# Designing a minibinder for a CVNH domain-containing protein

The target is a CVNH domain-containing protein from Pseudomonadota.

Target sequence: MWRFLLLSVLAFGPATIFDARAAAAQDQSGSFRSPSDNIHCYYDASEGDLWLRCDMAEGKQTYTVPPEDCDLDWGMSFLLGETGPAELTCHGDTVRDPRSAVLGYGSELVIGEIICQSEKTGLTCRNGEGHGFHLAKAGQKMF

Starting binder sequence: GGIEVFELDAKLSEETLRELLEKAIEEAEEDNRAALIIIRDKETGDTFTLFRARDGEPQPKPKFVFYEGDDAKEFEDAEEAIDSALAKVKQ

Co-folded model of the target and the binder:
């Protein structure tokens, strides 16, 4: 089936209808969180290439091999660009922002070529090449 | 790598869901990609997710993961994973 993400026809009028299930990011950077507050994500394209990072606070950690030469935190933080595979992040900070917008269950956010989809069973983010991750308390998968 | 995402309506009959699950797995396999199959009841918000790993992944098992609530169940066999998923969806 044909999937349309954008309507090129502008309707001039006072009413703007936002579908919480499908939205497009308007800024070069931003943040969002899962409804349970367990997953916080930040994306940025201000330096050119778009990247997305998502941190999980709680869950059964699936990836137990540290990133090479990581002396910082790792294992529950995932990085994705518009191309290439997802990666574990080696980080000394957090992208947690309790004031970030909630990406409601059943909704998706389009961030350039990256699409994040929020479900009760987990948050899935994938890029235009189909690489990404699925984050759930029961486990995480990079693909 | 890579993934294909499929969205199915939980209200579909068990037989139709089984056919669509099998087709989704086959299509992802033919494309040499993983499959993420989301089954959602739009009225209740109940959600179920079946993940199938891509063939030939150097990463291990499991081949299938079925997510429900905060639980995950792992399977190596497609028919067993589908039977388990449909049993939960149609409860």
């Amino acid at each position: 089936m044909w999937r349309f993400l954008l309507l090129s026809v502008l309707a001039f009028g006072p009413a703007t209808i936002f579908d919480a299930r499908a939205a497009a990011a308007q800024d070069q950077s931003g943040s969002f969180r899962s409804p349970s507050d367990n997953i916080h994500c930040y994306y940025d394209a201000s330096e050119g290439d778009l990247w997305l990072r998502c941190d999980m606070a709680e869950g059964k950690q699936t990836y137990t091999v540290p990133p090479e030469d990581c002396d910082l935190d790792w294992g529950m933080s995932f990085l994705l660009g518009e191309t290439g595979p997802a990666e574990l992040t080696c980080h000394g900070d957090t992208v947690r922002d309790p004031r970030s917008a909630v990406l409601g269950y059943g909704s998706e956010l389009v961030i350039g070529e990256i699409i994040c989809q929020s479900e009760k069973t987990g948050l899935t983010c994938r890029n235009g090449e189909g690489h990404g991750f699925h984050l759930a308390k029961a486990g995480q998968k990079m693909f | 790598g890579g993934i294909e995402v499929f969205e199915l309506d939980a209200k579909l009959s068990e037989e139709t869901l089984r056919e669509l699950l099998e087709k989704a797995i086959e299509e992802a396999e033919e494309d040499n990609r993983a499959a993420l199959i989301i089954i959602r009841d739009k009225e209740t918000g109940d959600t179920f997710t079946l993940f199938r790993a891509r063939d030939g992944e150097p990463q291990p098992k499991p081949k299938f993961v079925f997510y429900e609530g905060d639980d995950a169940k792992e399977f190596e066999d497609a028919e067993e994973a589908i039977d388990s998923a449909l049993a939960k969806v149609k409860q």

All structures and binding effects described here are computed predictions, not measurements.

## Binder loops and strands near target Glu129 and Lys137

Is G2K+A34P predicted to make the binder less effective at binding? Yes, far less. The binder's loop residue Gly2 grazes the target around Gly130, while Ala34 in strand 2 makes no lasting contact. The variant has no reliable bound pose. Proline may disrupt the strand, but neither substitution is tested alone. The starting sequence remains the working design.

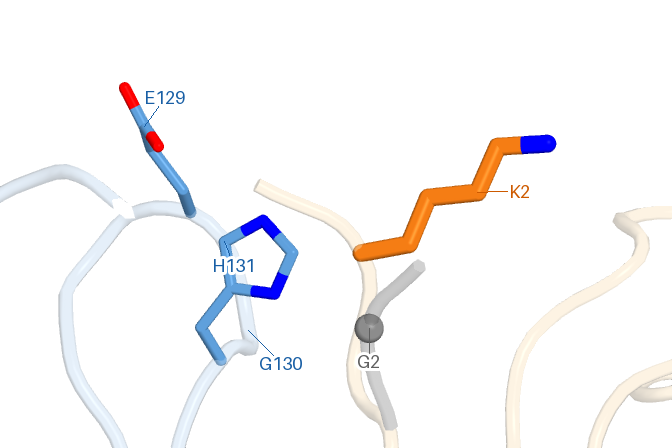
G2K, overlaid on the earlier pose near target Glu129, Gly130 and His131, with the old residue gray, the new one orange and target residues blue. The close-ups each come from a single predicted structure, whose polar contacts are dashed; the text counts only contacts that most of the models share.

What is the predicted effect of D70Y on binding? Negative, and strongly so. Binder Asp70, in a loop, forms a salt bridge with target Lys137. Tyrosine lacks the necessary charge, which may explain why no convincing complex emerges.

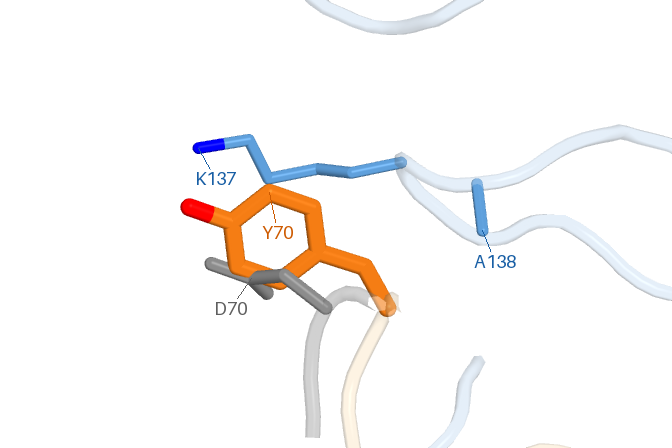
D70Y, overlaid on the earlier pose beside target Lys137 and Ala138.

In your opinion, does R33Y+F48Q push predicted affinity up or down? Far down. Binder Arg33, in a loop, only brushes target Glu129, as binder Phe48 in strand 3 does target Thr121. The variant cannot be placed reliably, and these faint contacts do not explain why.

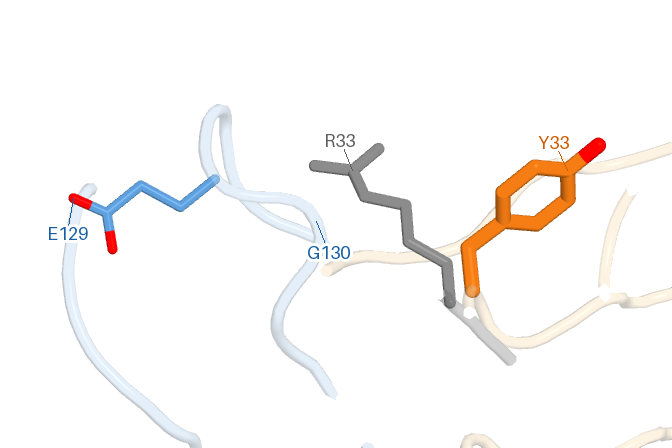
R33Y beside target Glu129 and Gly130.

## Binder strand 2 and target Glu119

Would I38N help or hurt the modelled interaction? Neither, really. Binder Ile38 rests against target Glu119, whereas asparagine hardly reaches Glu119 or Thr121. Elsewhere, binder Thr47 gains a hydrogen bond to Glu119 and binder Tyr67 meets target Ala138, but binder Glu7 nears the like charge of Glu119. These changes may cancel out, and Ile38 stays.

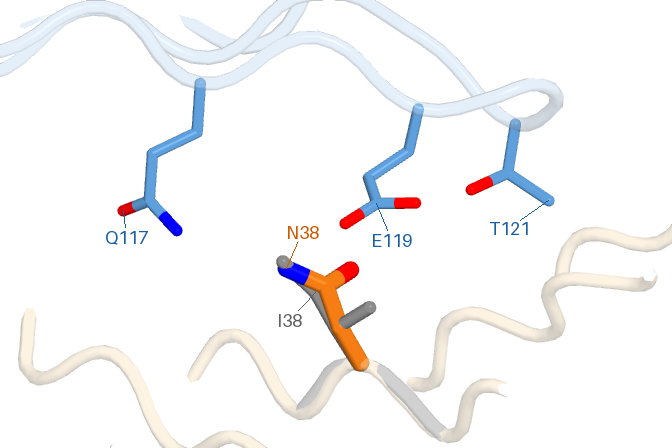
I38N, with the old binder overlaid on the new pose, near target Gln117, Glu119 and Thr121.

Does R40Q raise, lower or preserve predicted binding? It lowers it sharply. Binder Arg40 forms a salt bridge with target Glu119, despite lying near the target's positive Arg21. Neutral glutamine leaves no dependable pose, suggesting that the bridge outweighs the repulsion.

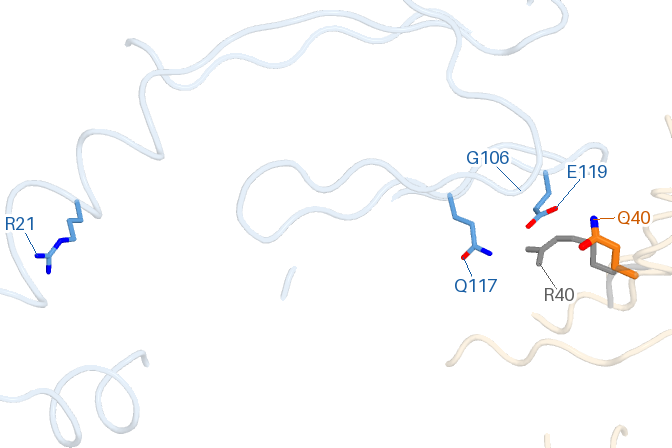
R40Q among target Arg21, Gly106, Gln117 and Glu119.

Is R40D+D71N expected to make binding less effective? Yes, much less. Aspartate at binder position 40 would face target Glu119 with a like charge, while binder Asp71 in strand 5 only skims target Ala138. Again no reliable complex appears. This fits a need for Arg40, although D71N may contribute.

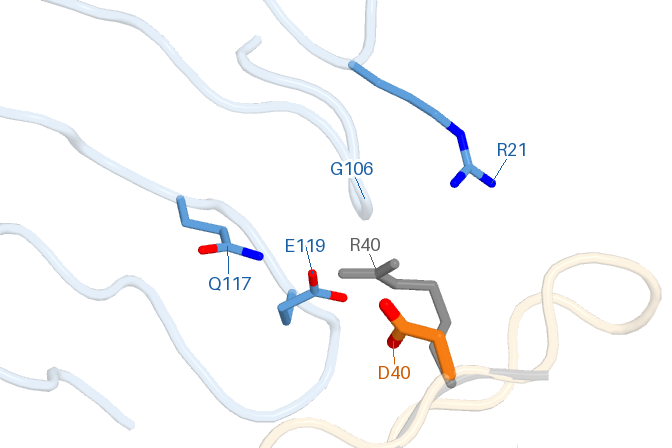
R40D, overlaid on the earlier pose near target Arg21, Gly106, Gln117 and Glu119.

## Binder strands 1, 5 and 3

How does V5D affect computed binding? Negatively. Binder Val5 in strand 1 lies against target Arg126. Aspartate makes a salt bridge with that arginine, but the binder loses Glu7's hydrogen bond to target Gln117 and Thr47's packing against target Thr121. The new charge pair apparently cannot repay the lost contacts.

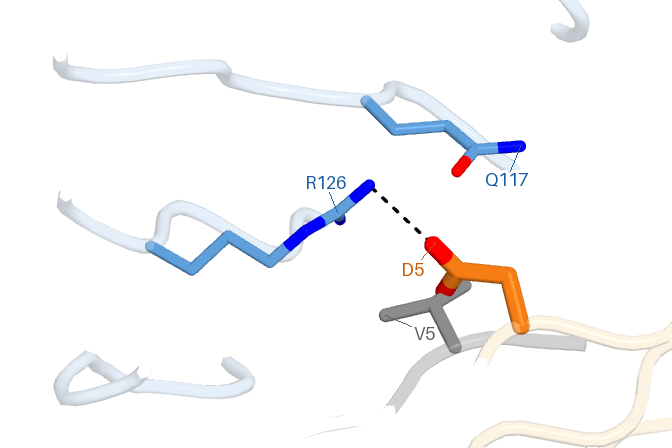
V5D beside target Gln117 and Arg126.

Would you expect A72S to move predicted affinity up or down? Down. At this strand 5 position, alanine and serine both make only glancing contact with target Ala138. Binder Tyr67 gains packing against Ala138, and binder Arg40 is no longer close to target Arg21. Neither change explains the setback.

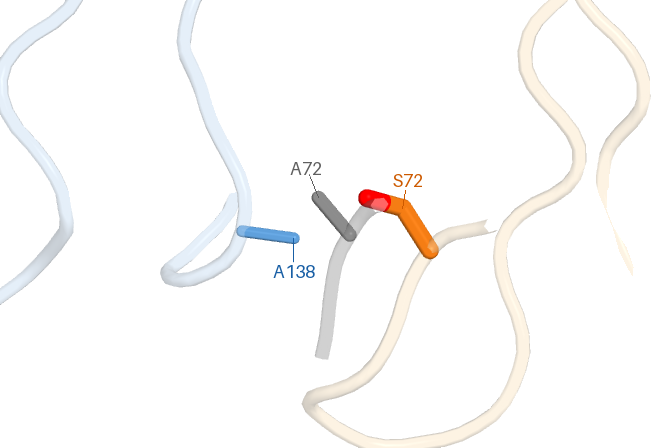
A72S beside target Ala138.

Would T47S help or hurt the predicted interaction? Help. Binder Thr47 in strand 3 sits against target Glu119 and Thr121. Serine still packs against Glu119 and adds a hydrogen bond to it, while binder Asp46 gains a salt bridge with target Lys120. Shedding the methyl group may let the hydroxyl aim better. T47S enters the working design.

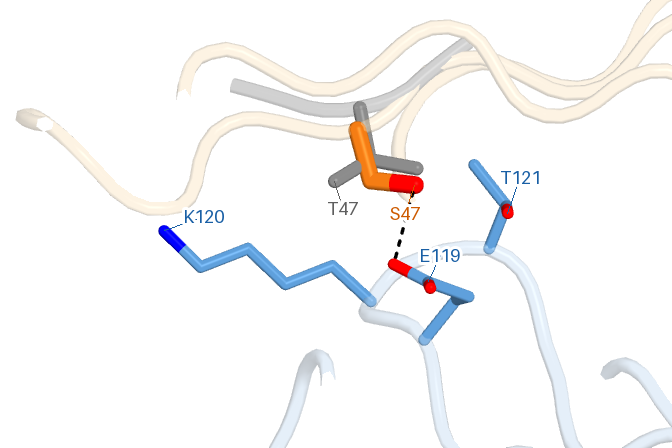
T47S beside target Glu119, Lys120 and Thr121.

Does V5R+L20E raise, lower or preserve modelled binding? It lowers it. Binder Arg5 hydrogen-bonds to target Gln117 and forms a salt bridge with target Glu119, but trades valine's packing against target Arg126 for a close pair of positive charges. Binder position 20, in helix 1, has no steady target contact before or after. Repulsion or a disturbed helix could be responsible.

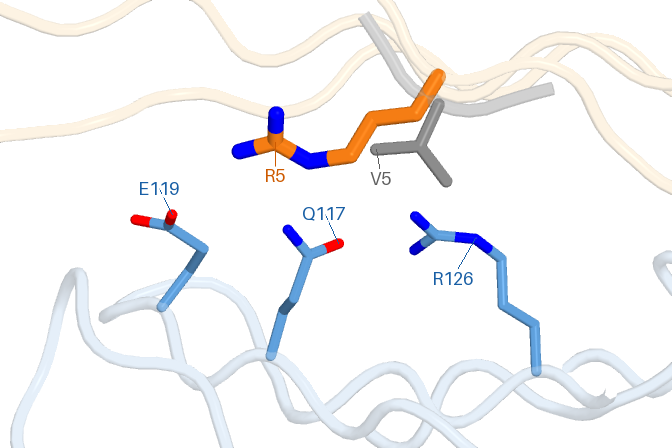
V5R among target Gln117, Glu119 and Arg126.

## Around target Arg126, Lys141 and Phe143

Is I3V+F51G predicted to leave the binder less effective? Yes, by a wide margin. Binder Ile3 in strand 1 nestles against target Arg126 and Phe143 and shares a backbone hydrogen bond with target Gly130. Binder Phe51 in strand 3 leans on target Lys141. The variant finds no trustworthy pose. Glycine removes the ring and may loosen the strand, but this pair alone cannot assign blame.

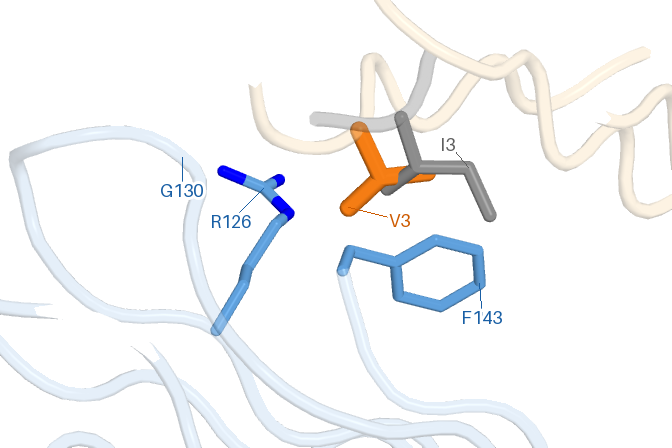
I3V beside target Arg126, Gly130 and Phe143.

What verdict describes the predicted effect of V65T on binding? Positive, and the gain is large. Binder Val65 in strand 4 scarcely reaches target Lys141, whereas threonine packs against it and forms a hydrogen bond. Threonine keeps valine's branched, strand-friendly shape, so the added hydroxyl is the likely cause. V65T joins T47S in the working design.

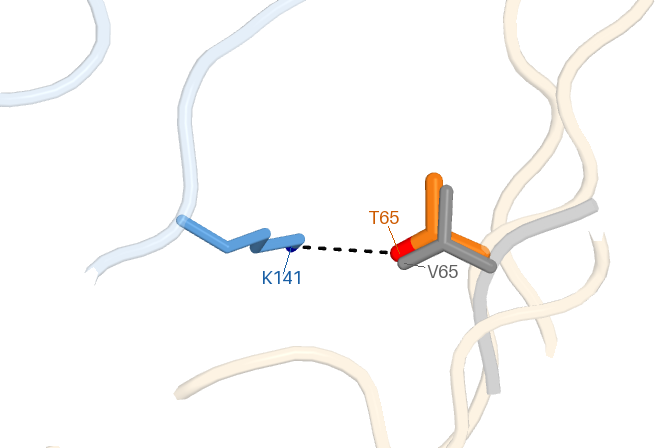
V65T beside target Lys141.

Which way do you think V5Q+S47T pushes computed affinity? Down. Binder Gln5 exchanges packing against target Arg126 for a hydrogen bond to target Gln117. Restored binder Thr47 packs against target Glu119 and Thr121 without serine's hydrogen bond, and the bridge from binder Asp46 to target Lys120 disappears. Undoing T47S probably contributes, while the share of V5Q is unknown.

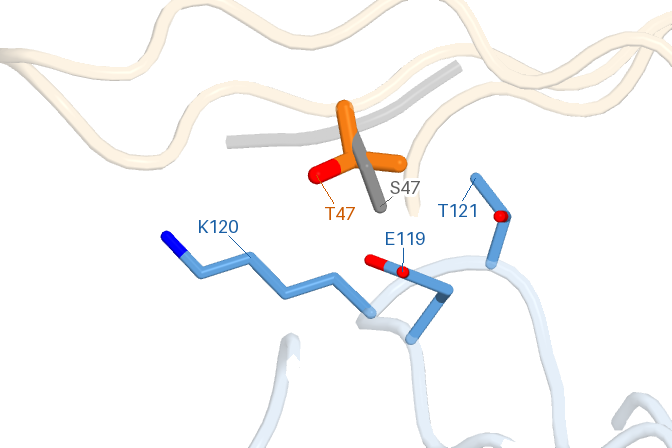
S47T beside target Glu119, Lys120 and Thr121.

Would F51Y help or hurt the modelled interaction? Neither, really. Either ring at binder position 51 rests against target Lys141, and the hydroxyl finds no evident partner. Binder Tyr67 loses its packing against target Ala138. The working design keeps phenylalanine.

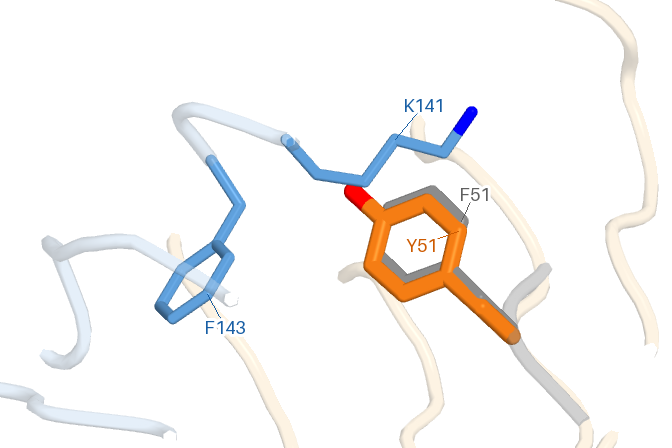
F51Y beside target Lys141 and Phe143.

Does I3V+F51Y raise, lower or preserve predicted binding? It raises it. Binder Val3 retains isoleucine's contacts with target Arg126, Gly130 and Phe143, and binder Tyr51 now reaches Phe143 as well as Lys141. Binder Tyr67 again loses target Ala138. Since F51Y alone is neutral, the smaller valine may give tyrosine room, though I3V is never tested alone. The result also points to F51G as the likelier problem in I3V+F51G. Both I3V and F51Y are carried forward.

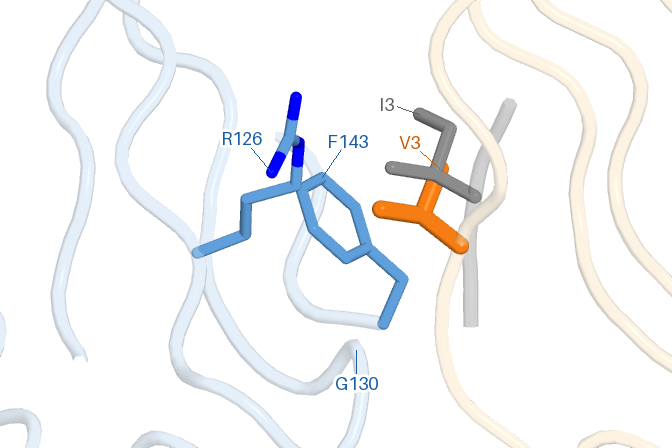
I3V with target Arg126, Gly130 and Phe143.

## The target segment from His134 to Phe143

Is D70L expected to render binding less effective? Yes, far less. Binder Asp70 both packs against target Lys137 and pairs with its charge, and with leucine the binder has no reliable placement. Together with D70Y, this suggests that bulk cannot replace the negative charge.

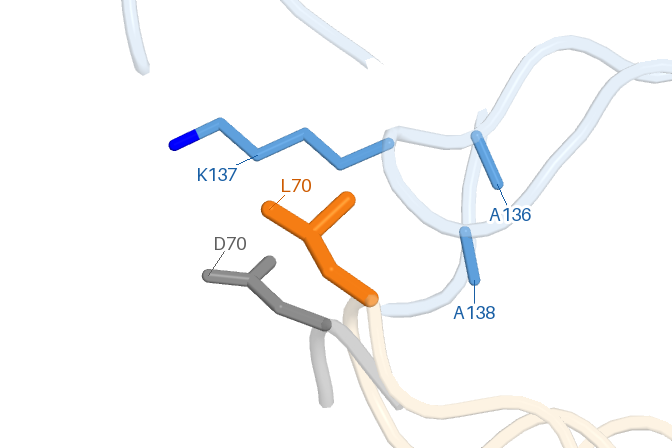
D70L, overlaid on the earlier pose near target Ala136, Lys137 and Ala138.

What is the computed effect of Y67H on binding? Neutral. Binder Tyr67 in strand 4 lies across target Thr121, His134 and Ala136. The smaller histidine ring loses Ala136 but keeps the others, which seems sufficient. The working design retains tyrosine.

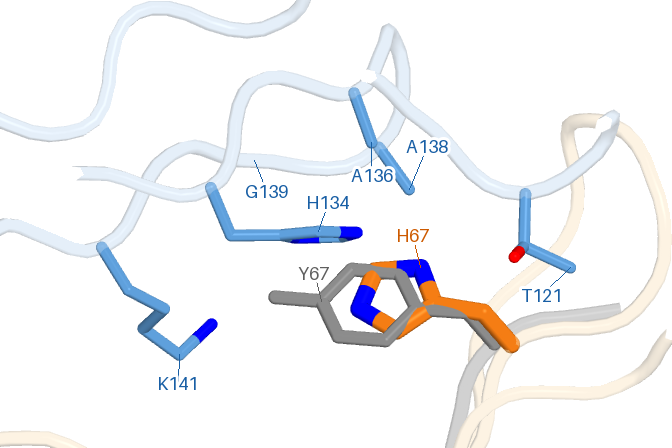
Y67H among target residues including Thr121, His134 and Ala136.

In your view, does Y51R send predicted affinity up or down? Steeply down. Binder Tyr51 packs against target Lys141 and Phe143, and with arginine no credible complex emerges. Losing the ring and placing a positive charge beside Lys141 are both plausible causes.

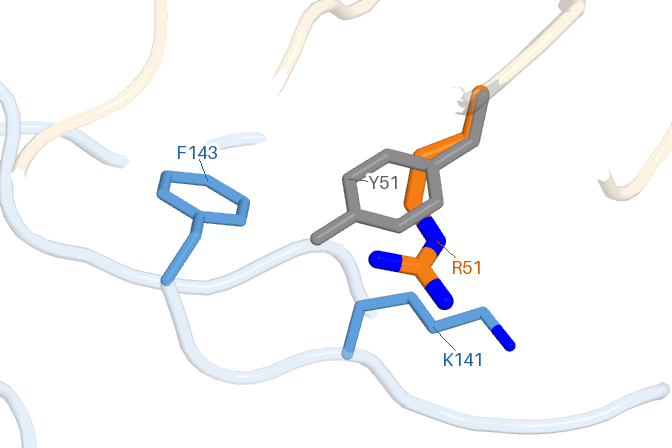
Y51R, overlaid on the earlier pose beside target Lys141 and Phe143.

## The whole interface

The best design carries I3V+T47S+F51Y+V65T and is predicted, with a confidently modelled interface, to bind far better than the start.

Final sequence: GGVEVFELDAKLSEETLRELLEKAIEEAEEDNRAALIIIRDKETGDSFTLYRARDGEPQPKPKFTFYEGDDAKEFEDAEEAIDSALAKVKQ

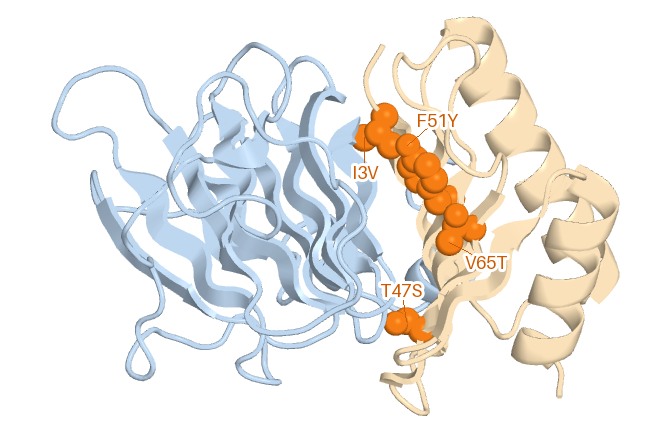
The final complex, with the target pale blue, the binder pale orange and side chains that differ from the start as orange spheres.

The predictions favor a binder that meets this target's charges with Arg40 opposite target Glu119 and Asp70 opposite target Lys137. They also favor small hydroxyl side chains: Ser47 for target Glu119 and, especially, Thr65 for target Lys141.

For packing, they favor valine at binder position 5 against target Arg126, and Val3 together with Tyr51 around target Phe143. At binder position 67, either tyrosine or histidine serves against target Thr121 and His134.

They argue against removing the charge at binder position 40 or 70, giving up the ring at 51, or putting serine at 72. Every variant with a polar or charged residue at position 5 also fares worse, so a new hydrogen bond or salt bridge should be weighed against the packing it replaces.